Reshaping a minibinder against thiol peroxidase

The starting design is a 70-residue minibinder that lays two helices against its target, a thiol peroxidase from Bacteroidota. All structures and binding effects described here are predicted by computation, not measured in a laboratory.

Target sequence: MNKKNKHQLLCTTLVLAASCFSITNGAFAQGKTAVNQSTKANKTAHMEETNGTTITLGGNTIHTVGKLPAVGTQVKDFTLTAVDLKEKTFSDYKGKYVIMNIFPSVNTGICSKSVRKFNEEAASLKNTTVLCISKDLPFAQKEFCGAQGIDHVVMLSDFRNDFGNTYGVQIKDGPMKGLLSRAVIVVDPEGKIVYEQQVPEIGQEPDYTAAKAAIK

Starting binder: DPELEAAAMLLEMMIEYLEMQIRFLKAYVREIVTDEREKRRYEAKIRAMERLLRATKRNLARTRRFLASQ

Backbone model:
Amino acid sequence: MNKKNKHQLLCTTLVLAASCFSITNGAFAQGKTAVNQSTKANKTAHMEETNGTTITLGGNTIHTVGKLPAVGTQVKDFTLTAVDLKEKTFSDYKGKYVIMNIFPSVNTGICSKSVRKFNEEAASLKNTTVLCISKDLPFAQKEFCGAQGIDHVVMLSDFRNDFGNTYGVQIKDGPMKGLLSRAVIVVDPEGKIVYEQQVPEIGQEPDYTAAKAAIK
Amino acid sequence: DPELEAAAMLLEMMIEYLEMQIRFLKAYVREIVTDEREKRRYEAKIRAMERLLRATKRNLARTRRFLASQ
Repeated sequence: MNKKNKHQLLCTTLVLAASCFSITNGAFAQGKTAVNQSTKANKTAHMEETNGTTITLGGNTIHTVGKLPAVGTQVKDFTLTAVDLKEKTFSDYKGKYVIMNIFPSVNTGICSKSVRKFNEEAASLKNTTVLCISKDLPFAQKEFCGAQGIDHVVMLSDFRNDFGNTYGVQIKDGPMKGLLSRAVIVVDPEGKIVYEQQVPEIGQEPDYTAAKAAIK
Repeated sequence: DPELEAAAMLLEMMIEYLEMQIRFLKAYVREIVTDEREKRRYEAKIRAMERLLRATKRNLARTRRFLASQ
């Protein structure tokens, strides 16, 4: 009796996910179909050639498009969009420690905690700028900050830029394909990466203590 | 039921994403877009996203009721 109803719920979910990908121009997900085929093709010929990182979303395996730049290397320059729609580069923040707090979206319950936590702690960090980076549109970031009292961190958007590919943090498959994965990068005042974390499960918070410890 | 729990999680994430993007597009159209043809295109997209959001919420509710009946 309920087997038919379960099947209908799952099929409807798949149709809705495909529709979401189509209407959002791929920003949310093409990943339903790609995830299923990628899982089946855990053979070697396809996604593993991308040098991406394996992570999970609710325990389900997904992949990033690449890997974080190595600790000890110079930060790769980037262009991101601020809440006023002006573009920012890394050089706008050079001369300070920079924490890059990277995540899928400001209005998911799993991600908003990191923005609030870093905002709270940013006031006590010496010579440090915190960048909160996502694929959210800048107005959504501005509204989130106003509603949550977020005023000690810088919100930057990758909605029209290429940060996710350059830093290897963009999700490549699954229902969140195109959004950024969760990662933290700490850069010293000279532009050298001194700490990095690719968070292995989208639902997990980053290690705030380790990130702070990287700042002198 | 692990399959339905995963479906509920996906539907929840889709709802959150769609709600944020609808809010942004409405503000973008109001504040930035000046061309009437472009404005109508965005408004049509917003309406389609709102329909998808409602359908997603309905399926989440049905999925949760099914899970609760187990």

On helix 1, binder D1 and E3 form salt bridges with target K6, while binder L4, L11, M14 and L18 follow the target's largely nonpolar N-terminal helix. Binder F24 rests on target L137 and F139. On helix 2, binder L52, N59 and F66 meet that same target helix. Each trial modifies the incumbent, the best design so far, and substitutions always refer to the binder.

Is predicted binding diminished in the T56S/N59Q variant?

Result: No, it is about the same, and the starting design stays. Serine, like threonine, only grazes target L16. Although the pose shifts, glutamine preserves asparagine's hydrogen bonds to target T13 and the L9 backbone, suggesting that either amide fits.

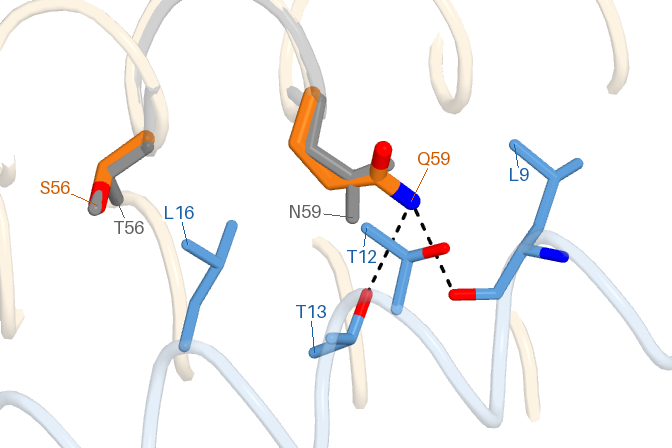
T56S/N59Q near target L9, T12, T13 and L16, with old side chains gray, new ones orange and target residues blue. These views use one predicted model apiece and draw its polar contacts as dashes; some don't hold up in repeat predictions, and the text doesn't count them.

How does L4W/E16T alter the way the binder recognises the target?

Result: Predicted recognition worsens, and no reliable pose emerges. In the incumbent, binder L4 nestles against target K6, L9 and L10, while binder E16 skims target N107 and T108. Tryptophan may be too bulky, but neither substitution is tested alone.

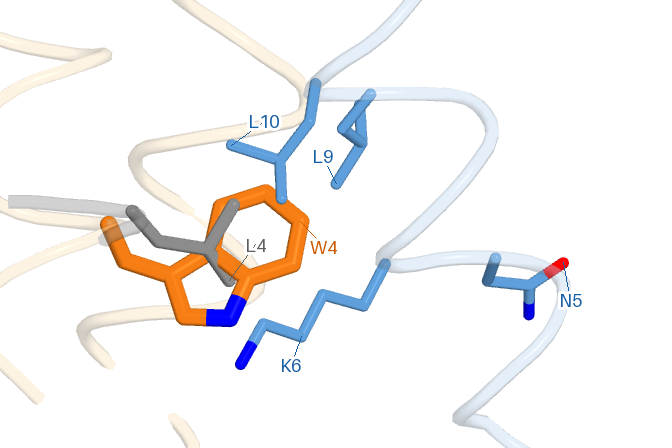
L4W overlaid on the earlier pose, beside target K6, L9 and L10.

Weaker or stronger: the binder with F66E?

Result: Much stronger by prediction, and it becomes the incumbent. Near the end of helix 2, phenylalanine lies against target N2, N5, K6 and L9, whereas glutamate retains only target L9. The binder repositions: its M13 reaches target F159, and its Y17 meets target C20 and hydrogen-bonds to target N107. Replacing the ring with a charged group may free it to settle better elsewhere.

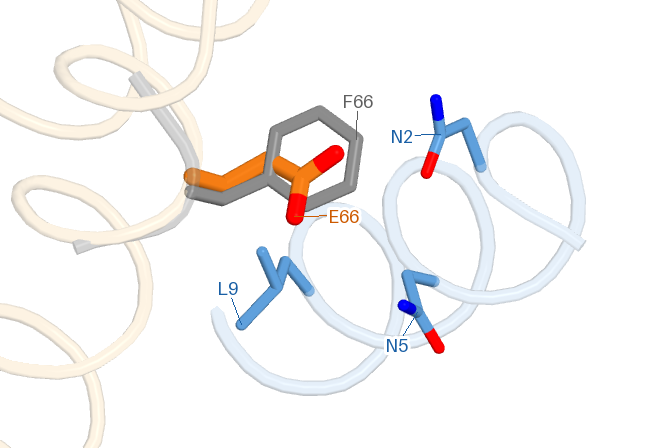
F66E in the new pose, with target N2, N5 and L9.

Does M20R leave the target bound more firmly than the incumbent does?

Result: No, far less firmly in the prediction, with no dependable pose. Binder M20, on helix 1, rests against target G178 and L179, a patch that probably suits a flexible nonpolar chain better than a charge.

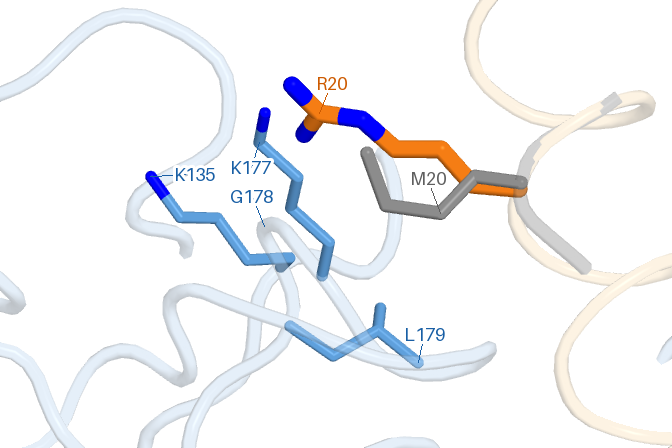
M20R overlaid on the earlier pose, near target K135, K177, G178 and L179.

A quick check on L11W: gain, loss, or wash?

Result: A predicted loss. Both side chains touch target T13, but the pose moves. Binder K45 gains a hydrogen bond to the target N107 backbone, while binder E3 loses its salt bridge to target K6 and binder L4 leaves target L9. The larger ring may pry the start of helix 1 away.

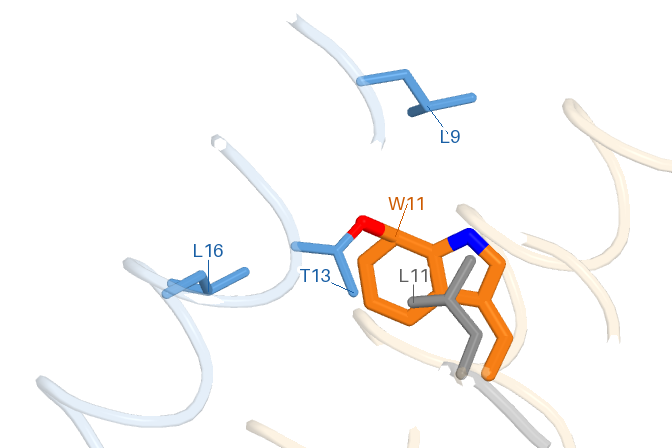
L11W beside target L9, T13 and L16.

Is predicted binding diminished in the Y28P variant?

Result: Yes, greatly. Tyrosine covers target T108 and I110, while proline makes no lasting contact. The pose changes, and binder Y17 loses its hydrogen bonds to target N107 and D136. Lacking a backbone amide hydrogen, proline probably also distorts helix 1.

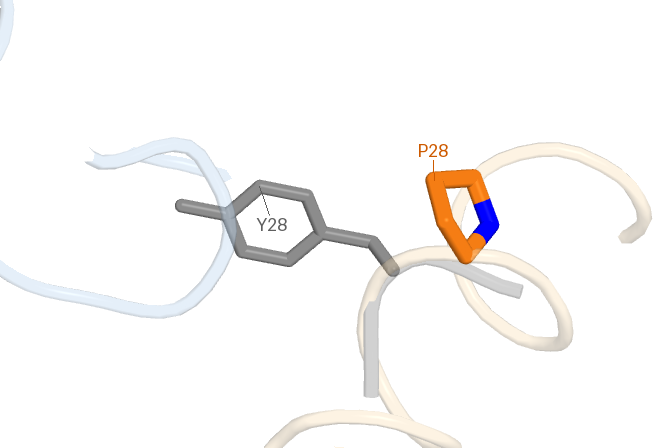
Y28P in the new pose, with no target residue close enough to draw.

How does F24Y/L52V alter recognition of the target?

Result: Predicted recognition improves, and both substitutions carry forward. Binder Y24 keeps the ring's current seat among target P104, S105, T108, M176 and L179, adding a hydrogen bond to target T108. On helix 2, the smaller valine keeps target C20 but gives up target L16, S19 and I23. Binder K45 also gains a hydrogen bond to the target N107 backbone. The new hydroxyl plausibly helps, though its effect is not isolated.

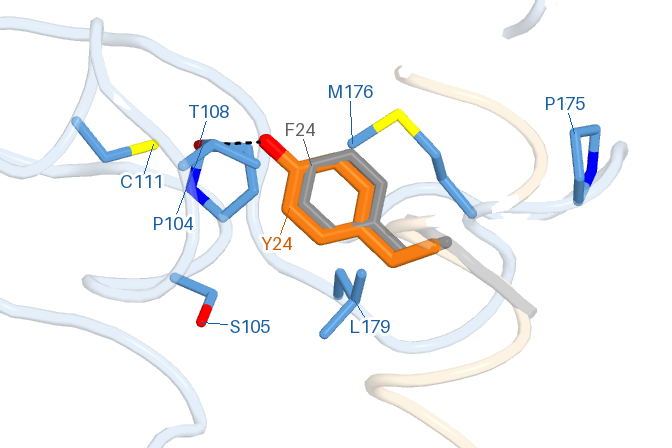
F24Y among target P104, S105, T108, M176 and L179.

Weaker or stronger: the binder with A55F/R62M?

Result: Far weaker as computed, with no convincing placement. On the incumbent's helix 2, A55 brushes target L16 and binder R62 leans on target L9. Crowding by phenylalanine or loss of arginine's charge could be responsible.

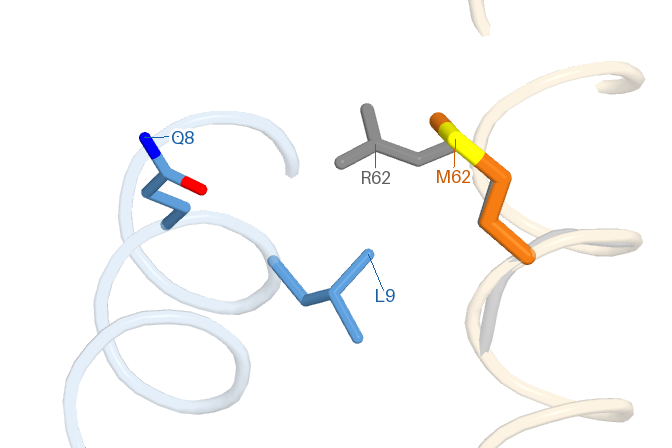
R62M overlaid on the earlier pose, beside target Q8 and L9.

Does R23F/T34D leave the target more firmly bound?

Result: No, predicted binding is much less firm. Arginine lightly touches target P175 and K177, whereas phenylalanine grazes target L57. In the binder's loop, aspartate loses threonine's contact with target K32. The pose shifts, parting binder M13 from target F159 and breaking binder Y17's hydrogen bonds, which may explain the decline.

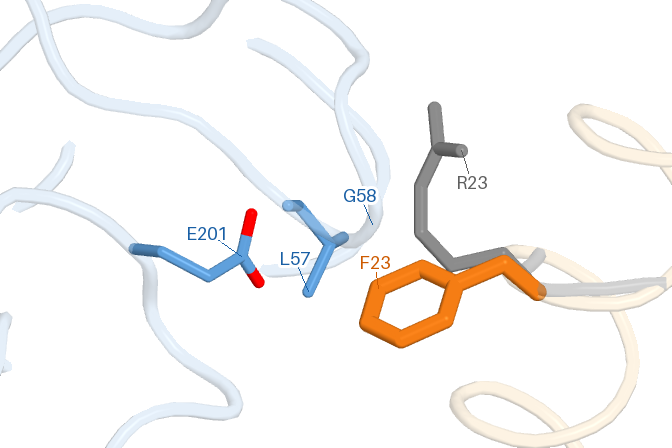
R23F in the new pose, near target L57, G58 and E201.

Is Y17R/L18Y a gain, a loss, or a wash?

Result: A large predicted loss, leaving the pose uncertain. Binder Y17 hydrogen-bonds to target N107 and D136 and lies against target L137 and A140, while binder L18 touches target C20. Arginine may not reproduce tyrosine's mixed role, or the new ring at 18 may not fit.

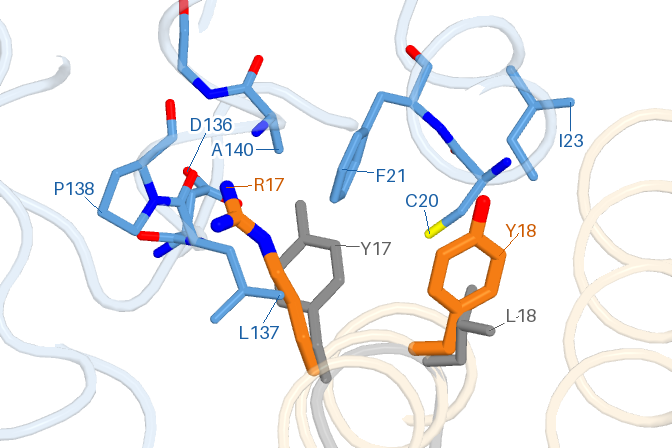
Y17R/L18Y overlaid on the earlier pose, near target C20, D136, L137 and A140.

Is predicted binding diminished in the E31N/R62M variant?

Result: Yes, severely, and no trustworthy pose is found. Binder E31 touches target L57 and hydrogen-bonds to target N60, which the shorter asparagine may not reach. R62M again removes the arginine beside target L9, making it a suspect without isolating it.

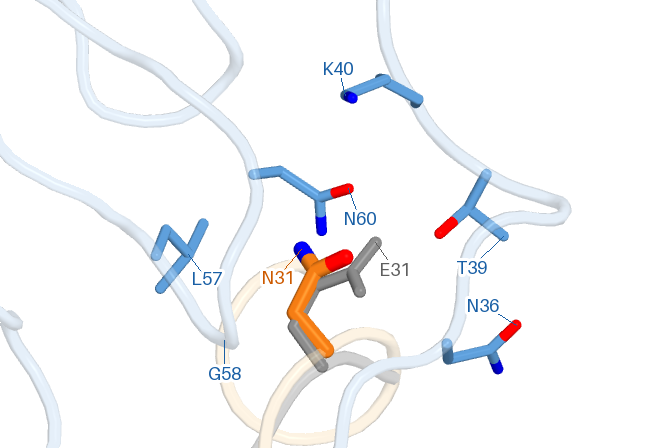
E31N overlaid on the earlier pose, near target L57, G58 and N60.

How does I32F alter recognition of the target?

Result: Predicted recognition worsens sharply, and the binder cannot be placed reliably. Isoleucine, late in helix 1, fits against target L57 and G203, where a rigid aromatic ring probably lacks room.

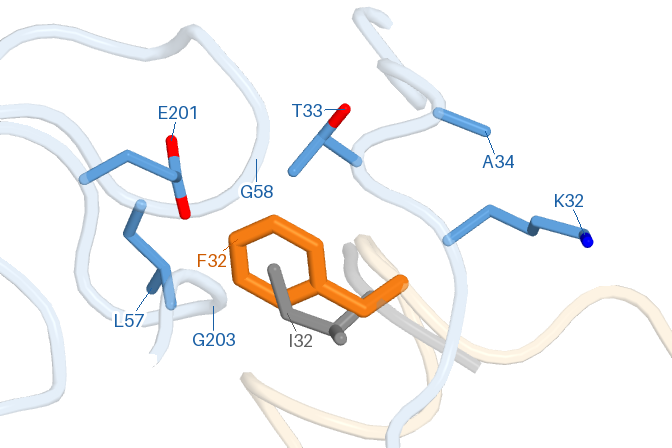
I32F overlaid on the earlier pose, near target L57, E201 and G203.

Weaker or stronger: the binder with R23Q?

Result: Much weaker in the prediction. Arginine only skims target P175 and K177, while glutamine settles on target P175 and hydrogen-bonds to its backbone. Binder R41 loses target F28, but these contacts do not explain so large a drop.

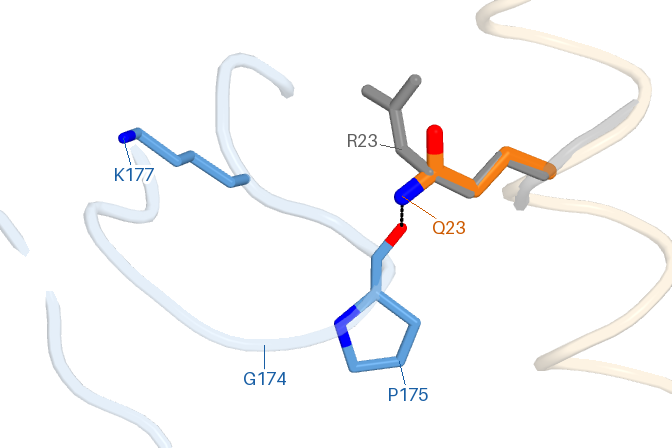
R23Q beside target G174, P175 and K177.

Does E31Y/K45R hold the target more firmly than the incumbent does?

Result: Yes, more firmly by prediction, and this variant takes over. Binder Y31 lies against target L57 and N60, trading glutamate's hydrogen bond for aromatic packing. Binder R45 meets target T24, giving up lysine's contact with target I23 and hydrogen bonds to target N107. Better packing may outweigh the lost bonds, but neither substitution can be credited alone.

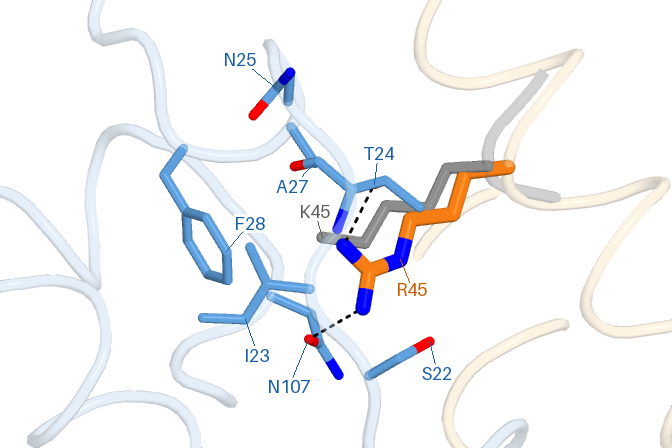
K45R near target I23, T24 and N107.

A quick check on R45K/T63I: gain, loss, or wash?

Result: A heavy predicted loss, without a credible pose. In the incumbent, binder R45 touches target T24 and binder T63 scarcely reaches target L9. Lysine is tolerated at 45 in earlier designs, so the cause may be isoleucine or lysine's pairing with binder Y31.

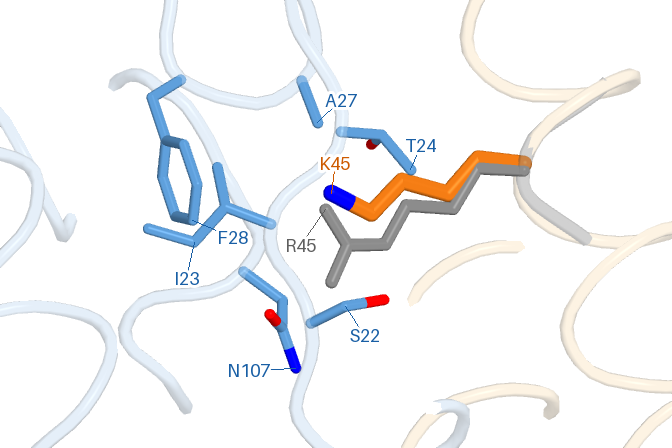
R45K overlaid on the earlier pose, near target I23, T24 and N107.

Is predicted binding diminished in the Y17D/E66Q variant?

Result: Yes, diminished. Aspartate keeps only target L137 and loses tyrosine's hydrogen bonds, while glutamine lets go of target M1 and L9. In the shifted pose, binder Q21 gains a hydrogen bond to target D136, but binder E3 loses its salt bridge to target K6. Either substitution could be the cause.

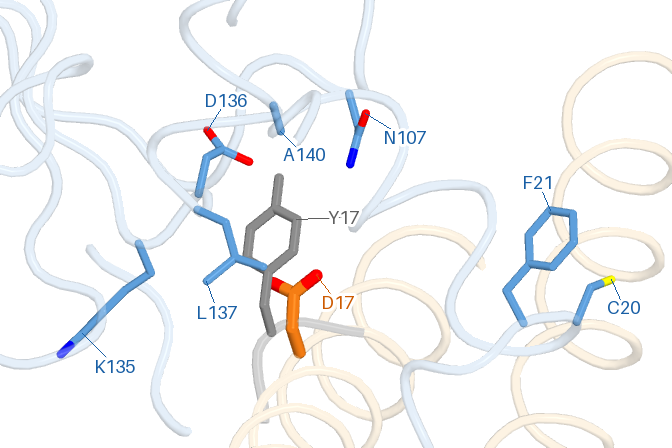
Y17D near target N107, D136, L137 and A140.

How does R41L/N59L alter recognition of the target?

Result: Predicted recognition is essentially unchanged, so the incumbent stays. Binder position 41 loses only a glancing contact with target A29. Binder L59 lies along target L9, T12, T13 and L16, where nonpolar packing may compensate for asparagine's hydrogen bonds.

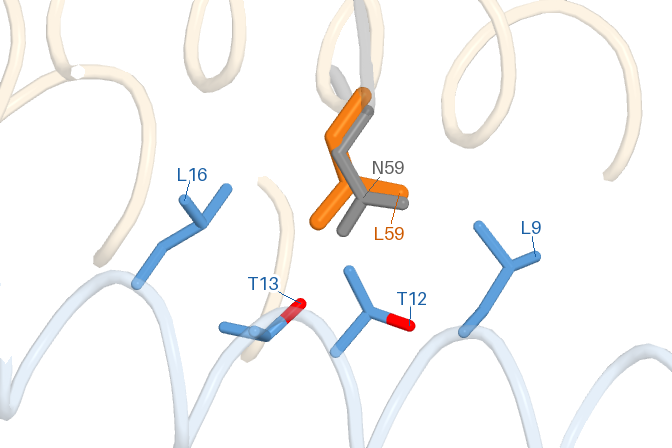
N59L beside target L9, T12, T13 and L16.

The best design overall carries F24Y/E31Y/K45R/L52V/F66E. It has a confidently modelled interface and is predicted to bind far better than the start.

Final binder: DPELEAAAMLLEMMIEYLEMQIRYLKAYVRYIVTDEREKRRYEARIRAMERVLRATKRNLARTRRELASQ

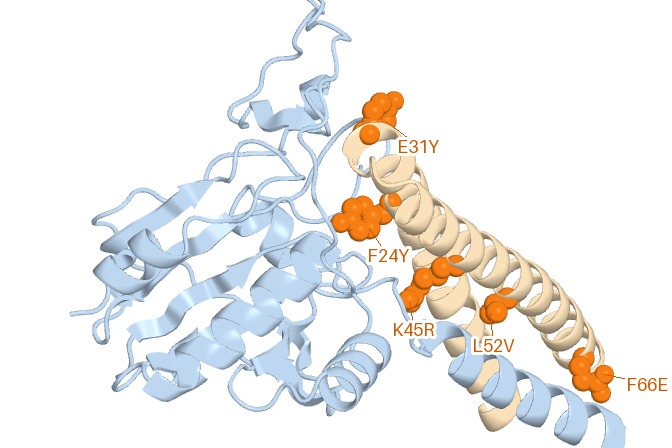
The final complex, with the target pale blue, the binder pale orange and the substituted side chains as orange spheres.

Against this target, the predictions favor an intact helix 1 bearing tyrosines. Binder Y17 and Y24 combine packing with hydrogen bonds around target N107, T108 and D136, and binder Y28 covers target T108 and I110. Nonpolar, nonaromatic side chains suit binder positions 11, 20 and 32, and arginine suits 23, where it ends up hydrogen-bonded to the target P175 and K177 backbone. Glutamate is strongly preferred to phenylalanine at binder position 66, while F24Y/L52V and E31Y/K45R are supported only as pairs. Binder position 59 appears to accept an amide or leucine. The predictions argue against large rings at binder positions 11 and 32, arginine at 20, glutamine at 23 and proline at 28 and, less certainly, against replacing binder L4, Y17 or R62.